Reading the interface of a SinR minibinder, one mutation at a time

The target is the HTH-type transcriptional regulator SinR from Actinomycetes: MTSLVRALRRERGLTLEELGSRTGLTKSYLSKVEREHSTPSVSVAIRIAQALEVDVSRLFTNDAHESRVVVDRGADEWDDSKFHALSTEMLGKIMTPFLASPSTEFAEHRSSHEGQEFVFVHRGSIELQCEDVSYVLDEGDSAYLDATRTHRIRRTSKTPALVVIIAAT

The starting design is an 85-residue minibinder: SSEEEDKKLIKEALEKMLDKLLEKMRKNFFKPDDPKAEKTLKKIKKEFLEKIEEIVKETSDLKKALIKFQKTSSEFTWLLIYGPN

The binder's first helix lies against target V42, S43, I46 and D55. Its third helix runs from target V56 and F60, past the loop from T88 to L91, to the strand bearing F83. The binder's turn after the first helix meets a target loop around H109 to E114.

Every structure and outcome here is computed, and none has been measured in the laboratory. Each mutant changes the current lead, the best binder so far, and is compared with it.

Binder L66, in the third helix, nestles against target V56, S57, F60 and L91. What does L66M do? Computed binding holds steady. Methionine loses F60 but keeps the rest, suggesting that this greasy patch accepts either hydrophobic shape. The lead keeps leucine.

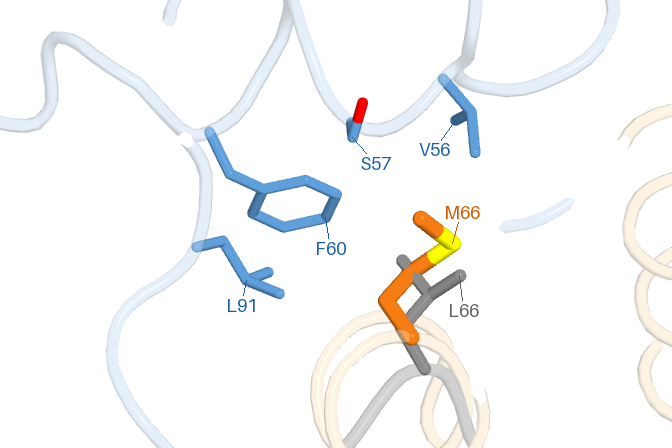
L66M beside target V56, S57, F60 and L91, with the old side chain gray, the new one orange and target residues blue. These views use one predicted model apiece and draw its polar contacts as dashes; the description keeps to bonds found in a majority of the models.

Binder F30, in a loop, leans on target H109. How does F30M fare? Computed binding hardly moves. Methionine finds no lasting partner and binder F29 leaves target S111, while binder E75 gains target F83. The ring at position 30 seems dispensable, but the lead is unchanged.

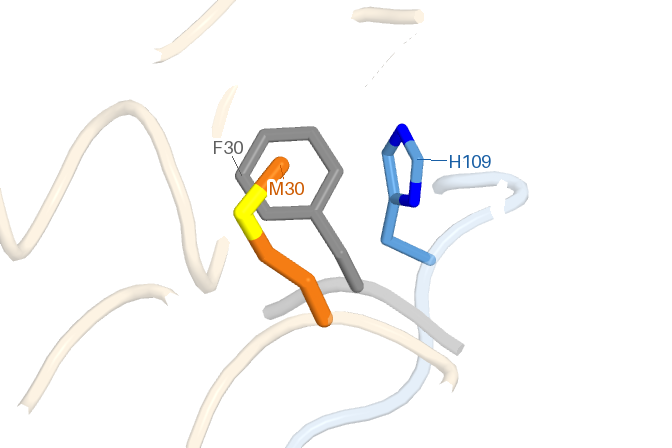
F30M with target H109.

In the first helix, binder K20 forms a salt bridge with target D55. What follows from K20T? Computed binding stays level, although the short, neutral threonine has no stable target contact. Salt bridges open to water often contribute little, which may apply here. K20 stays.

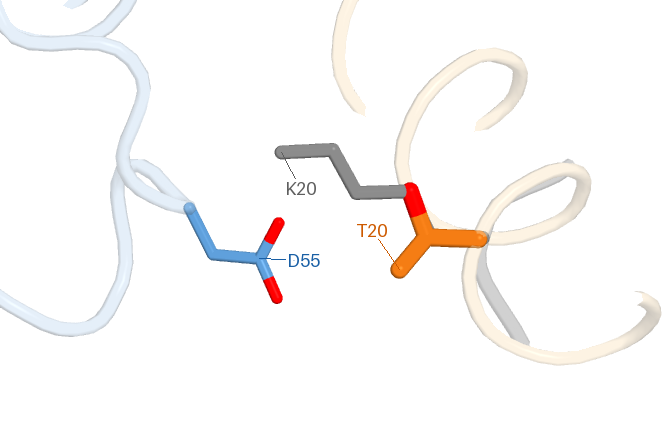
K20T with target D55.

Binder K36, in the second helix, pairs with target E108. Does K36R make a difference? There is no real change in computed binding. Arginine forms the same salt bridge, so either positive group appears to serve, and lysine remains.

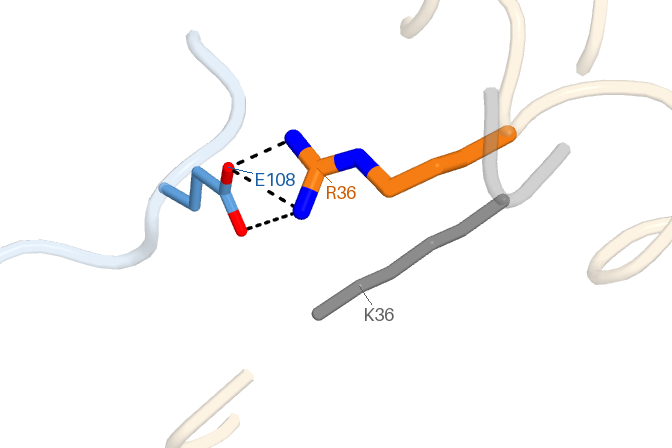
K36R with target E108.

Binder D34, a loop residue, only grazes target H109. What about D34E? Computed binding is much the same. The longer glutamate hydrogen-bonds to H109 but approaches the like charge of target E108, which loses its bridge to binder K36. Gain and cost may cancel, and the mutation is dropped.

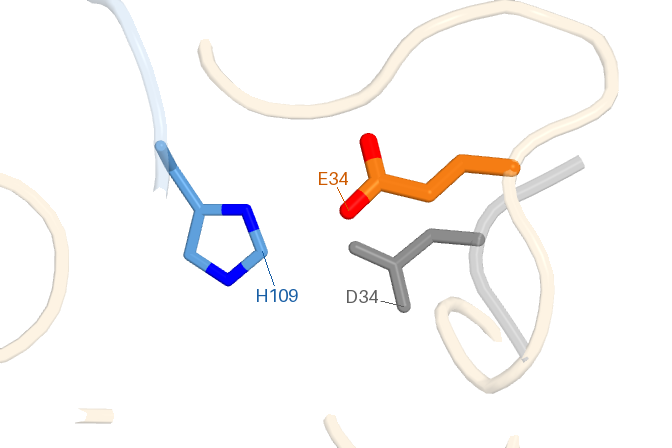
D34E with target H109.

Binder K71, in the third helix, rests against target T88. What happens when K71D reverses its charge? Computed binding neither rises nor falls. Aspartate still touches T88, so that contact apparently needs no particular charge. Elsewhere, contacts with target F83 and H113 form as others with S111 and H109 fade. The starting design is still the lead.

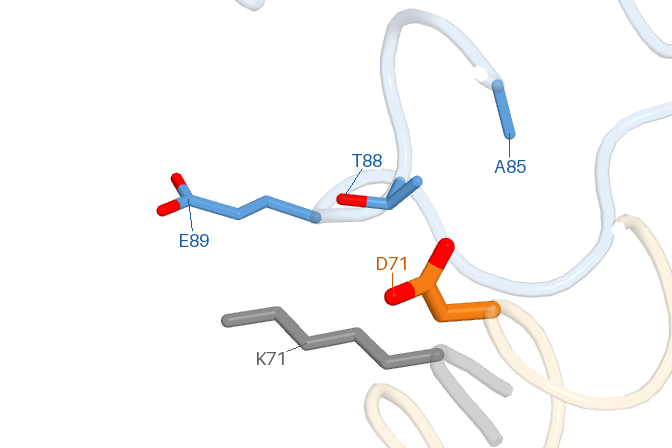
K71D with target A85, T88 and E89.

Next door, binder Q70 hydrogen-bonds to the backbone of target T88 and M90. What comes of shortening it with Q70N? Computed binding goes up, and this mutant becomes the current lead. Asparagine keeps those bonds and also lies against target L91. Farther off, binder N28 trades its contact with target H113 for a backbone hydrogen bond to E114, binder E75 meets target F83, and binder F29 and F30 leave target S111 and H109. The gain may reflect this wider resettling more than the amide's length.

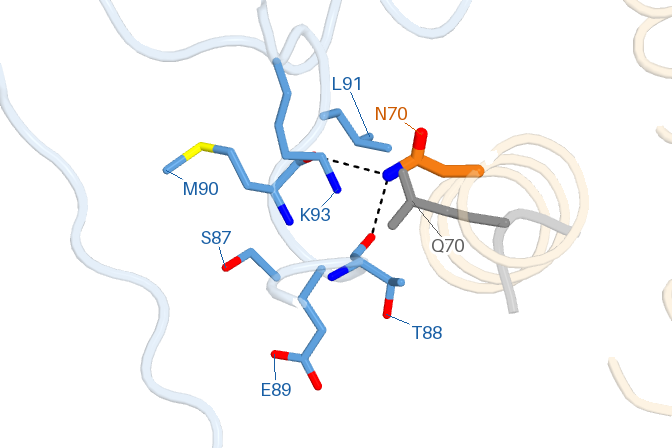
Q70N with target S87, T88, E89, M90, L91 and K93.

One helical turn along, binder S74 just brushes target A85, K93, T96 and F98. Where does S74N take the design? Computed binding is essentially unchanged. Asparagine reaches T96, but a neutral amide there seems to add little. The lead keeps serine.

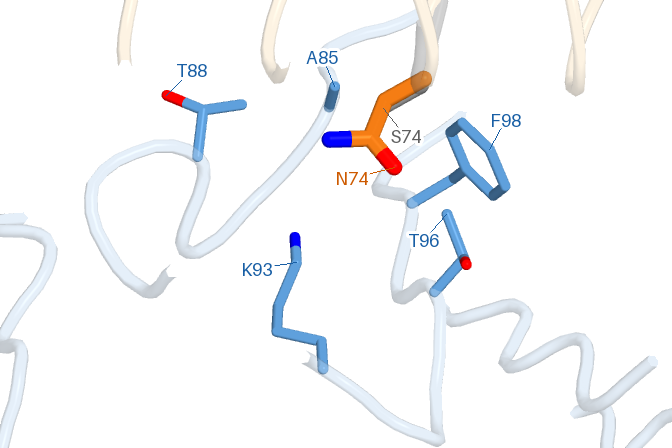
S74N with target A85, T88, K93, T96 and F98.

And what of S74T, at that same lightly touching serine? Computed binding goes down. Threonine presses against target A85 and F98, and binder N85 gains target E108, but the hydrogen bonds from binder N28 to target E114 and binder N70 to target M90 are lost. Branching so close to the backbone may nudge the helix out of place. The mutant is set aside.

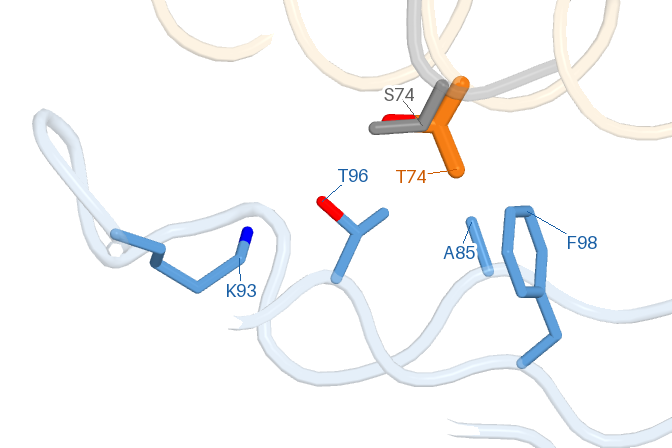
S74T with target A85, K93, T96 and F98.

In the current lead, binder F29 ends the first helix against target H113. How does F29N turn out? It sends computed binding down. Asparagine only skims target H109 and R110. Binder N28 shifts from target E114 to H113, and binder N70 loses target L91, though binder K63 gains a salt bridge with target E66. The ring may help position this end of the helix, and it is retained.

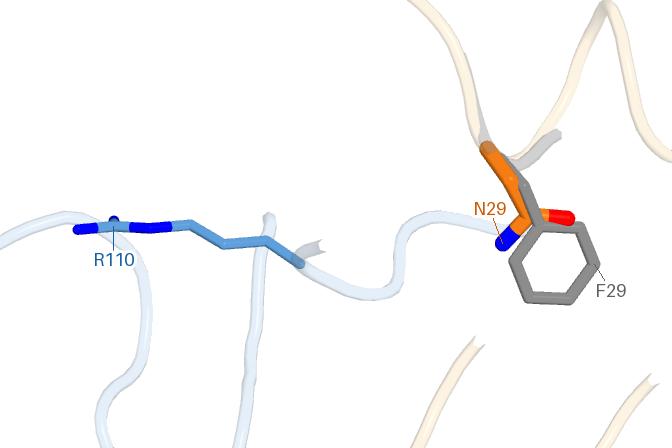
F29N with target R110, the old binder laid onto the new pose.

The binder's terminal N85 makes glancing contact with target H109. What is the effect of N85H? Computed binding stays where it was. Histidine lies against H109 and hydrogen-bonds to it, but a chain end may be too mobile to profit. N85 is kept.

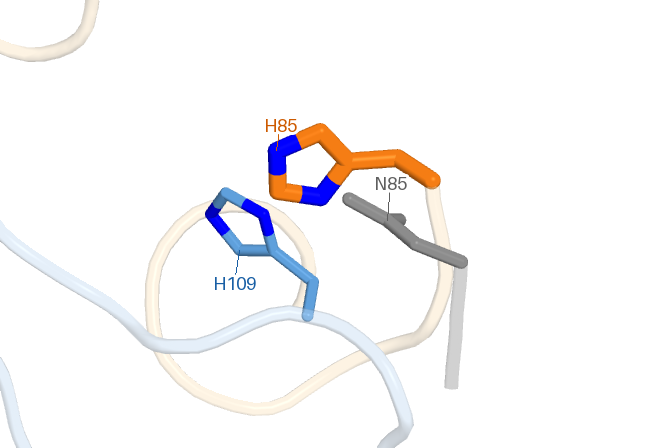
N85H with target H109.

Binder S74 still sits loosely by target A85, K93, T96 and F98. What does S74D bring? Computed binding goes up, giving a new lead, Q70N/S74D. Aspartate touches T96 and forms a salt bridge with K93. Since the similarly shaped asparagine also touches T96 without benefit, the negative charge is the likely cause.

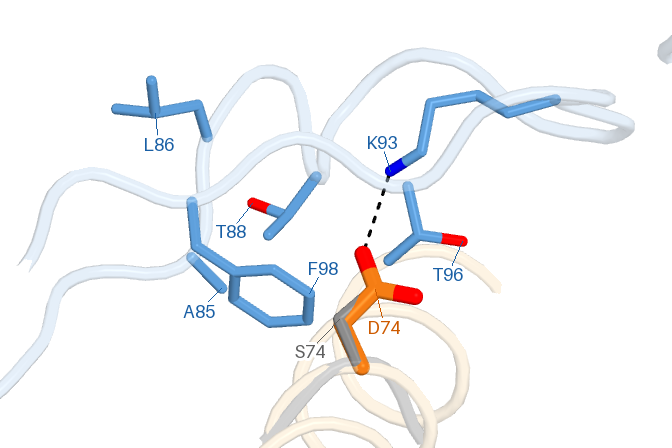
S74D with target A85, L86, T88, K93, T96 and F98.

Late in the third helix, binder I81 touches target H113 and makes a backbone hydrogen bond to S111. How does I81M compare? Up goes computed binding, and the lead becomes Q70N/S74D/I81M. Methionine keeps those contacts, extends to target F98, E117 and A167, and adds a backbone hydrogen bond to H109. A longer, unbranched hydrophobic chain probably fills space that isoleucine cannot reach.

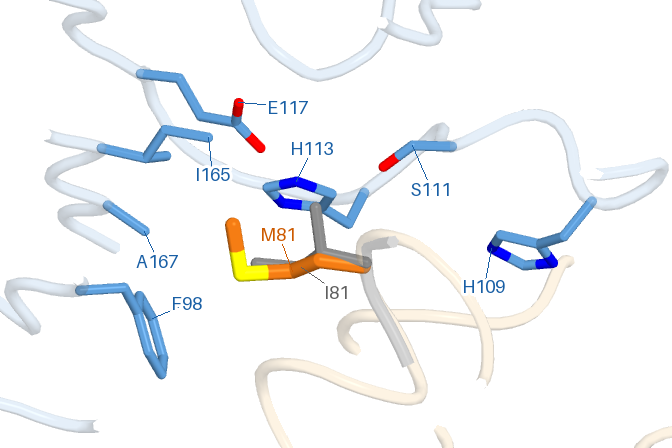
I81M with target F98, H109, S111, H113, E117, I165 and A167.

Binder N70 holds the backbone of target T88 and M90 and touches L91. What if N70Q restores the original residue? Computed binding shows no clear shift. Glutamine now makes the same contacts, L91 included. With D74 and M81 present, either amide seems adequate, and the contacts do not fully explain the earlier preference. The lead keeps N70.

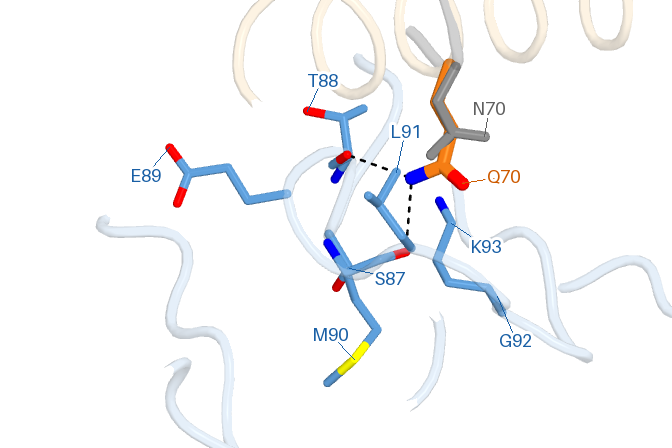
N70Q with target S87, T88, E89, M90, L91, G92 and K93.

Binder F29 still lies against target H113. What results from F29P? Computed binding goes down, so phenylalanine stays. Proline also touches H113, but binder N28 swaps its backbone-to-backbone bond with target E114 for a different hydrogen bond. Binder T77 and M81 lose target F98, while binder L79 gains F83. Both replacements at position 29 disturb N28, suggesting that the ring supports the local geometry beyond simply touching H113.

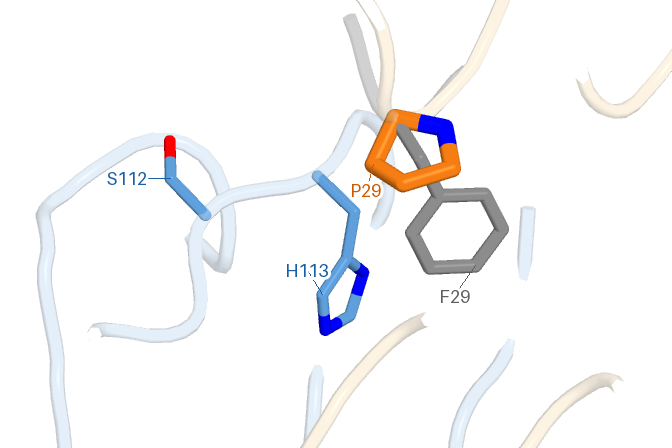
F29P with target S112 and H113.

The best design overall is Q70N/S74D/I81M, with a confidently predicted interface and computed binding far above that of the start: SSEEEDKKLIKEALEKMLDKLLEKMRKNFFKPDDPKAEKTLKKIKKEFLEKIEEIVKETSDLKKALIKFNKTSDEFTWLLMYGPN

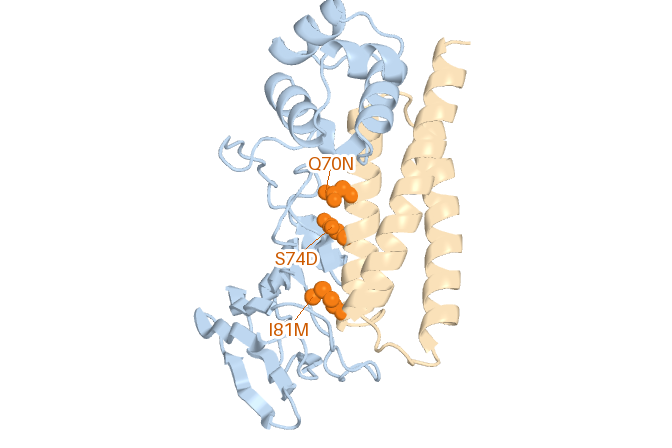
The final complex, with the target pale blue, the binder pale orange and side chains that differ from the start as orange spheres.

What does this target want? The predictions favor a third helix with a hydrophobic residue at 66 against target V56 and L91, an amide at 70 for the backbone of target T88 and M90, a negative charge at 74 facing target K93, and a long, flexible hydrophobic chain at 81 reaching target F98 and A167. Binder L62, I67, W78 and Y82 also line the modelled interface, though their preferences are untested.

In the first helix, the predictions favor phenylalanine at 29, with binder N28 bonded backbone to backbone with target E114. They argue against asparagine or proline at 29 and against branched threonine at 74, all of which lose that bond. Positions 20, 30, 34, 36, 71 and 85 tolerate the changes tried, with no predicted gain.